Exploring a minibinder interface with a Clostridium DUF4878 protein

The target was a DUF4878 domain-containing protein from Clostridium tyrobutyricum. Its binding site centred on a beta strand, together with nearby loops and a helical patch.

Target sequence: MKGFDILIKNKKYILFVTIFIFTFVFTSCNKNTQNSNIDRNEIYTIVKESFLTQSGYSNEISKHMSEAVFNNINVYKVYSLNDKQYKKPVKINLDLKQKSQETKNGTTYENMIYSITIKDSQNKTISGSCDVPVKFTIQAANDTWYITNKEEPA

The starting minibinder, 72 residues long: MEEKLRRRGLNAKVKKIPEGYFVLIFLSPDKVVILDVIERPGRIILVFSGPENPDDKLFRRIYRVIEKVLRE

The binder's fourth strand ran along target residues I126 to S129, forming backbone hydrogen bonds. Its second helix lay over target G128 to C130, flanked by salt bridges to target K119 and D131. All structures and binding outcomes here were predicted by a model, and none was measured. Each step made one substitution in the best design so far, called the parent.

The first step changed V to P at position 47, in the binder's fourth strand, where valine only grazed target Y86, I126 and S127. The modelled interface held level, and the parent stayed. Proline grazed the same residues, while the neighbouring binder L46 lost its backbone hydrogen bond to target S127, possibly because proline fits awkwardly in a strand.

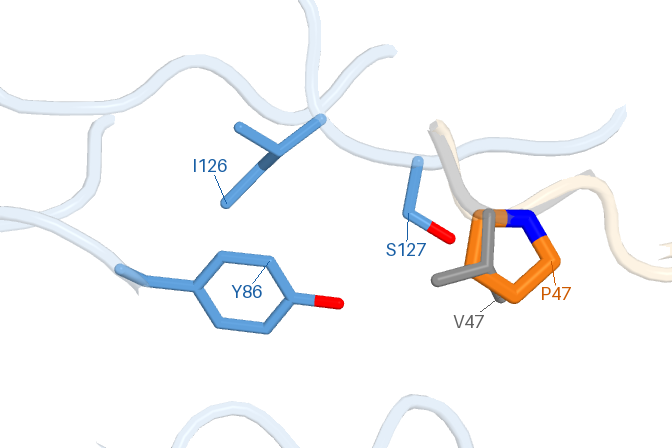
V to P at position 47, with the old side chain in gray, the new one in orange and target Y86, I126 and S127 in blue. Dashes in these pictures mark polar contacts in a single prediction; the text follows the consensus of the predictions, so the two can differ.

Next came F to N at position 59, in the second helix. The phenylalanine had rested on target G128 and S129. The modelled interface deteriorated, and the substitution was dropped. Asparagine merely brushed target T117, T125 and C130, and a new hydrogen bond from binder R43 to target N72 did not compensate. Glycine leaves the target backbone exposed, and a broad ring probably covered it better than a small polar group.

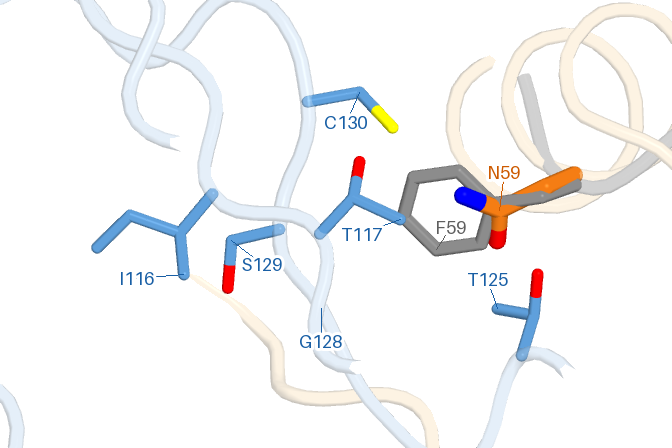
F to N at position 59, with target T117, T125 and G128 to C130.

Farther along that helix, R to K at position 64 replaced an arginine that formed a salt bridge with target D131. The modelled interface improved, and this design became the parent. Lysine kept the bridge and also packed against D131. Binder R60 gained its own bridge to D131, and binder F59 extended its contact to target T125 and C130. The slimmer side chain may have let its neighbours settle more closely.

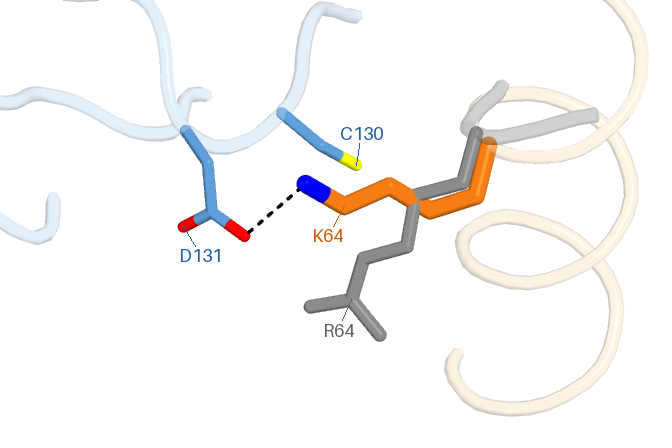
R to K at position 64, beside target C130 and D131.

In the loop between the fourth strand and second helix, E to L at position 52 replaced a glutamate with no consistent target contact. The modelled interface deteriorated sharply, so glutamate stayed. The variant could not be placed reliably on the target, and the contacts did not explain why.

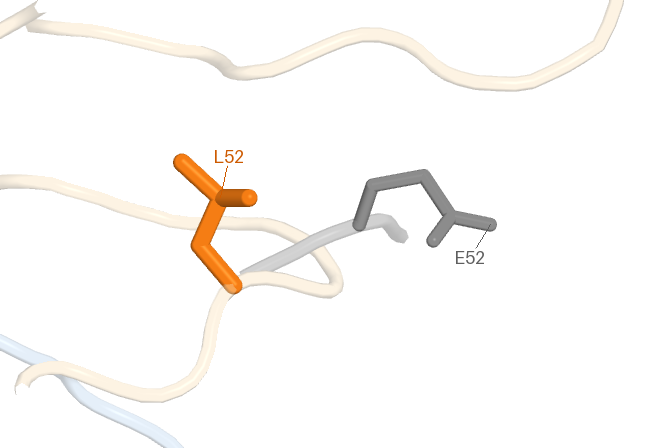
E to L at position 52, with the variant overlaid on the parent's pose.

The following step tried F to M at position 59, where the ring now covered target T125, G128, S129 and C130. This made the modelled interface deteriorate, and it was not kept. Methionine packed against target T117 and C130 but gave up the rest of that patch, suggesting that a flexible hydrophobic chain could not stand in for a flat ring.

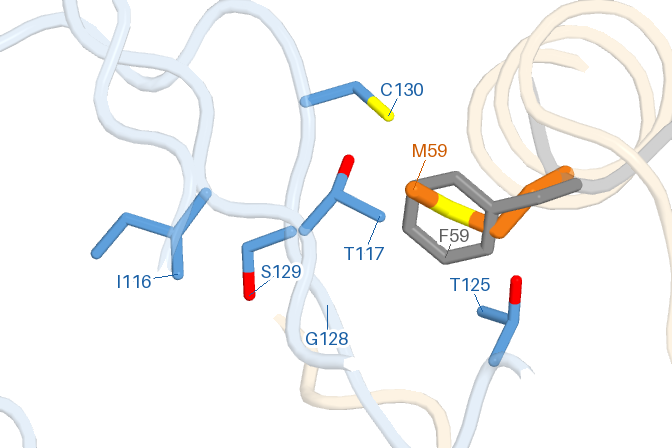
F to M at position 59, with target T117, T125 and G128 to C130.

Back in the loop, P to A at position 54 replaced a proline that lay against target T125 and hydrogen-bonded to it through the backbone. A large deterioration of the modelled interface followed, and the parent was retained. No dependable bound arrangement emerged. Alanine may have been too small, or too permissive of backbone motion, to hold the loop in shape.

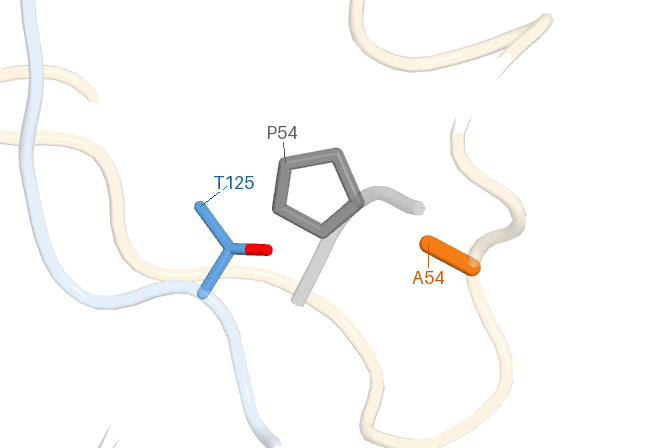
P to A at position 54, overlaid on the parent's pose beside target T125.

P to V at position 54 started from the same proline and its contacts with target T125. The modelled interface improved, and valine was carried forward. It kept the backbone bond, and binder G50 gained a backbone hydrogen bond to target K124, although neither V54 nor binder F59 now packed against T125. Branched valine, like proline, restricts the backbone more than alanine does, so it may have supported the loop in a more useful shape.

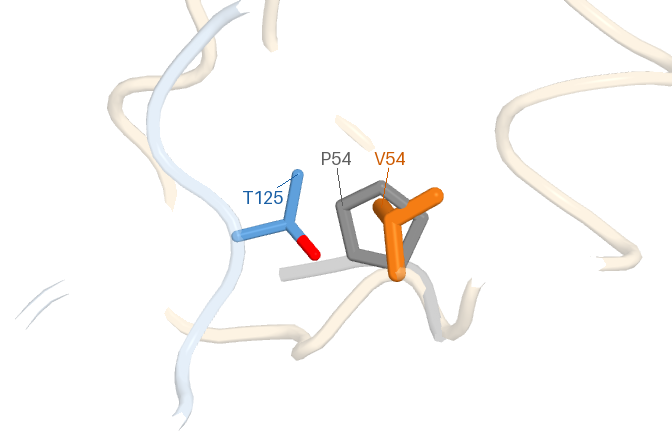
P to V at position 54, beside target T125.

On the fourth strand, F to I at position 48 replaced a residue that leaned on target T125 and I126 and paired its backbone with I126. The modelled interface deteriorated, so phenylalanine remained. Isoleucine preserved the backbone bond but lost the packing, probably for lack of reach and flat surface. Binder F59 also shifted its contacts from target S129 to T125 and S127.

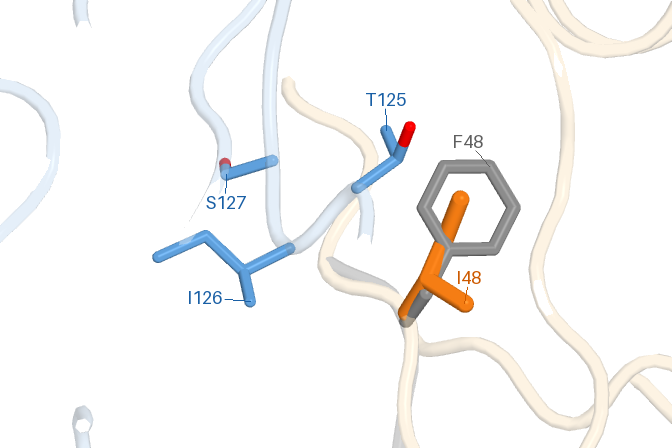
F to I at position 48, with target T125, I126 and S127.

Nearby, L to F at position 46 altered a residue whose backbone hydrogen-bonded to target S127 and G128. The modelled interface was essentially unchanged, and leucine was retained. Phenylalanine made the same bonds, consistent with a position that met the target mainly through its backbone.

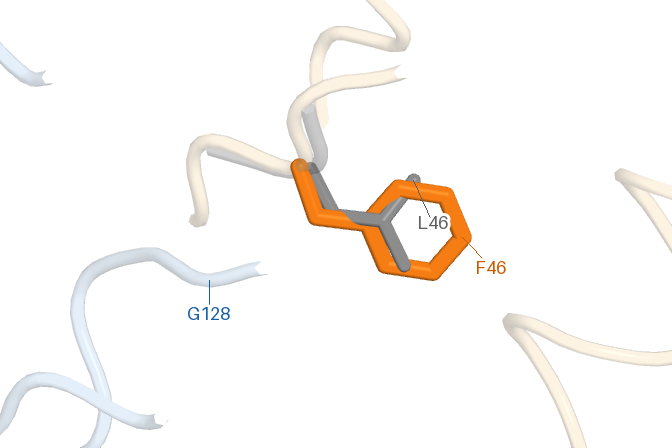
L to F at position 46 near target G128, with the parent overlaid on the new pose.

The next step was E to D at position 52, where the loop glutamate now just brushed target K124. The modelled interface neither improved nor deteriorated appreciably, and the parent stood. Aspartate made the same faint contact. Taken with the leucine result, this suggested that the loop preferred an acidic or polar residue here, with length mattering little.

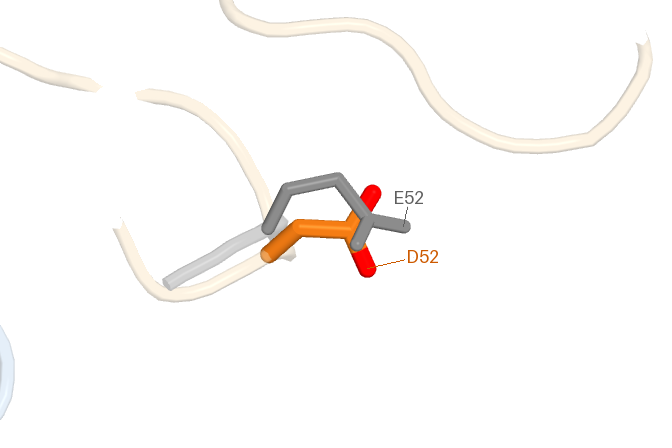
E to D at position 52, with the parent overlaid on the new pose.

With F to I at position 59, the ring over target G128, S129 and C130 gave way to a branched chain. The modelled interface deteriorated severely, and the variant was discarded. Its placement on the target was uncertain. Isoleucine lacks a flat face, as do asparagine and methionine, and its branching near the backbone may also have suited the helix poorly.

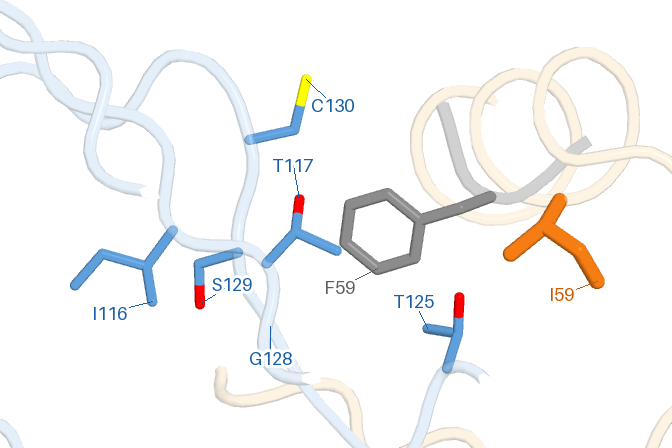
F to I at position 59, overlaid on the parent's pose near target T125 and G128 to C130.

Then F to L at position 48 removed the ring lying against target T125 and I126. The deterioration in the modelled interface was large, and phenylalanine stayed. There was no reliable pose from which to read new contacts. Since leucine and isoleucine are both hydrophobic, the ring's size or shape probably mattered beyond its oiliness.

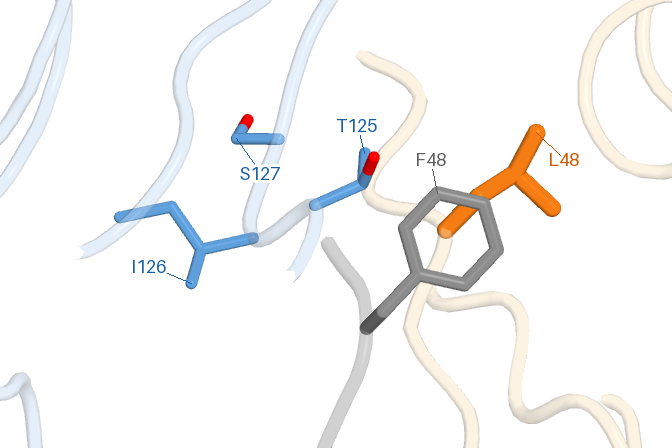
F to L at position 48, overlaid on the parent's pose with target T125, I126 and S127.

Earlier in the same strand, I to S at position 44 changed a residue with a backbone hydrogen bond to target S129. The modelled interface deteriorated, and serine was set aside. The bond survived, though binder K64 stopped packing against target D131. Local contacts offered no explanation, but isoleucine favors strands and may have helped steady the binder's fold.

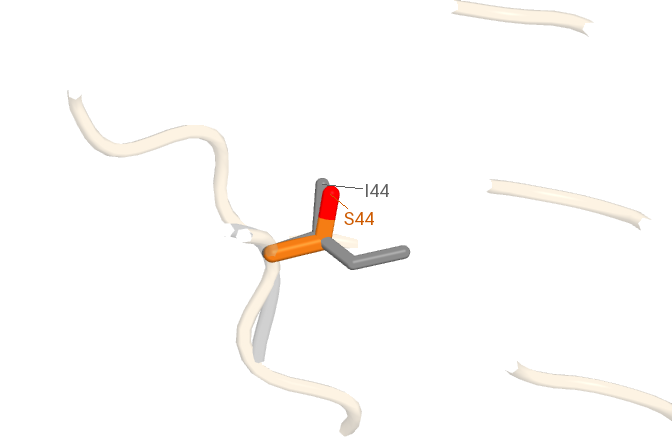
I to S at position 44 of the binder.

In the loop between the third and fourth strands, P to A at position 41 replaced a proline that scarcely reached target E152. The modelled interface improved, giving a new parent. Alanine nestled against target N72 and V78 and made a backbone hydrogen bond to target K150. Binder R40 and R43 both gained packing against V78, and R40 also bonded to its backbone. Removing the proline ring probably let this turn approach the target's helical patch.

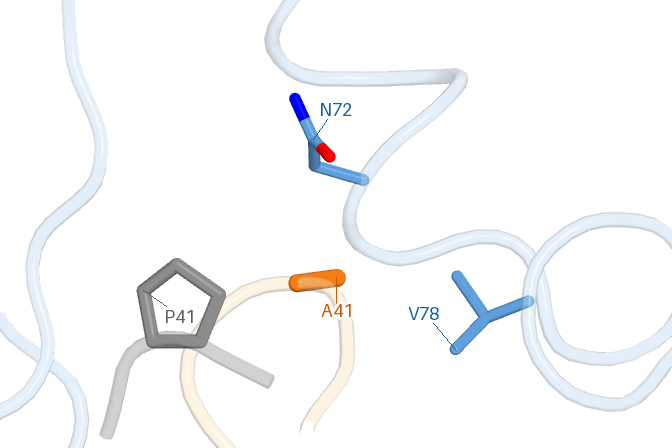
P to A at position 41 near target N72 and V78, with the parent overlaid on the new pose.

A to N at position 41 then replaced that alanine, with its contacts to target N72, V78 and K150. Here the modelled interface deteriorated, so alanine was kept. Asparagine hydrogen-bonded to N72 but lost the packing and the bond to K150. Binder R40 and R43 no longer packed against V78, and R43 also lost target V132. The larger polar group may have held the turn away from the surface.

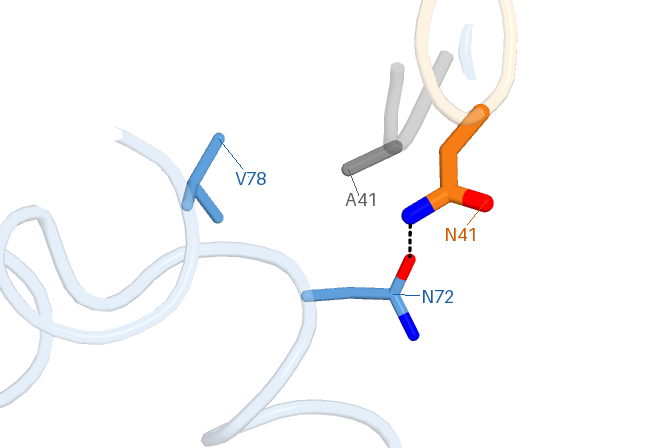
A to N at position 41, with target N72 and V78.

Next door, in the third strand, came R to I at position 40. Arginine had lain against target V78 and hydrogen-bonded to its backbone and to target S80. The modelled interface deteriorated greatly, and the parent stayed. Isoleucine found no lasting contact, binder A41 and R43 lost their packing against V78, and R43 lost target V132 while gaining a salt bridge to target E152. Arginine's reach and hydrogen bond donors probably anchored the whole turn.

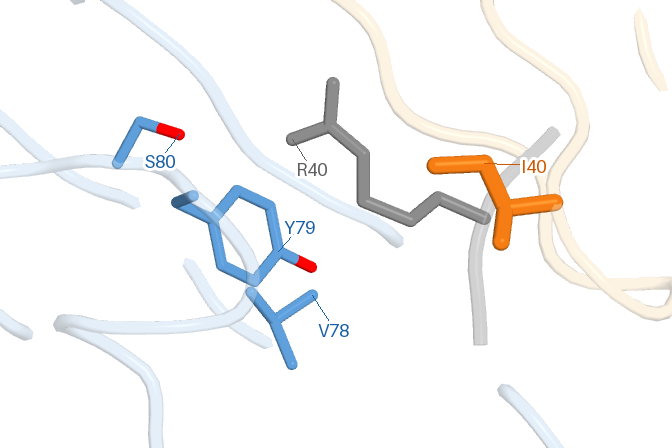
R to I at position 40, with target V78, Y79 and S80.

In the second helix, K to N at position 64 replaced the lysine paired with target D131. The modelled interface stayed about level, and lysine was retained. Asparagine lost the salt bridge and only skimmed target C130. That bridge therefore seemed dispensable, and lysine's earlier gain may have owed more to removing arginine's bulk.

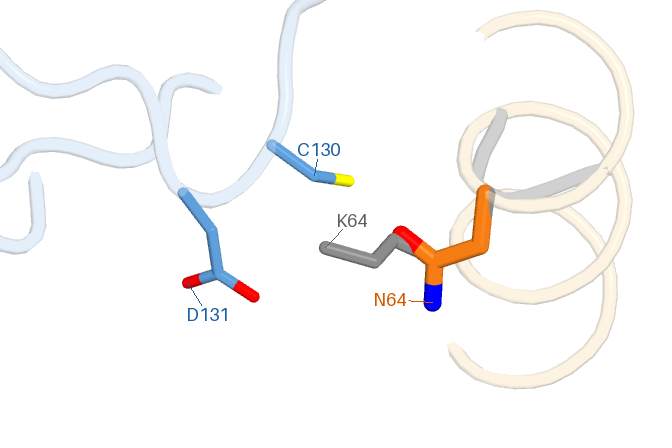
K to N at position 64, beside target C130 and D131.

The best design combined R to K at position 64, P to V at position 54 and P to A at position 41. Its modelled interface was greatly improved over the start and was predicted with confidence.

Final sequence: MEEKLRRRGLNAKVKKIPEGYFVLIFLSPDKVVILDVIERAGRIILVFSGPENVDDKLFRRIYKVIEKVLRE

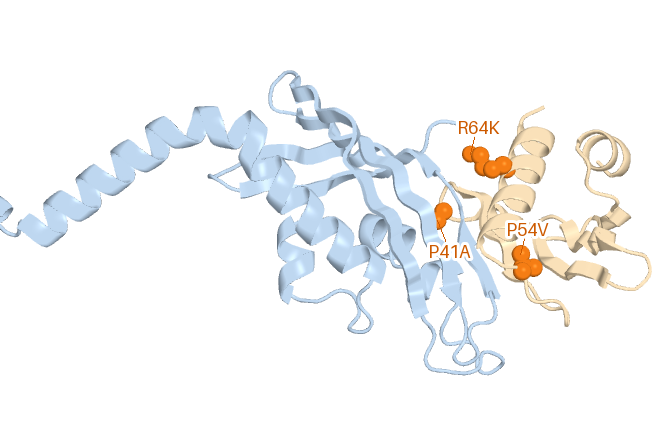
The final complex, with the target in pale blue, the binder in pale orange and side chains that differ from the start as orange spheres.

For this target, the predictions favored a binder strand whose backbone at positions 44, 46 and 48 bonded along target I126 to S129. They favored phenylalanine at binder position 48, against target T125 and I126, and at position 59, over target G128 to C130. Every non-aromatic replacement tried at those two positions did worse. At the helical patch around target N72 and V78, they preferred a small alanine at binder position 41 beside a long, hydrogen-bonding arginine at 40, with binder R43 packing alongside.

The predictions also favored residues that probably supported the binder's shape: isoleucine over serine at 44, an acidic residue over leucine at 52, and valine over proline, and especially alanine, at 54. Binder D56 and R60 supplied salt bridges to target K119 and D131, though neither was varied. At position 64, lysine did better than arginine, and asparagine did about as well as lysine. The main thing the predictions argued against was giving up close packing, a loss that a new hydrogen bond or salt bridge repeatedly failed to offset around binder positions 40, 41 and 59.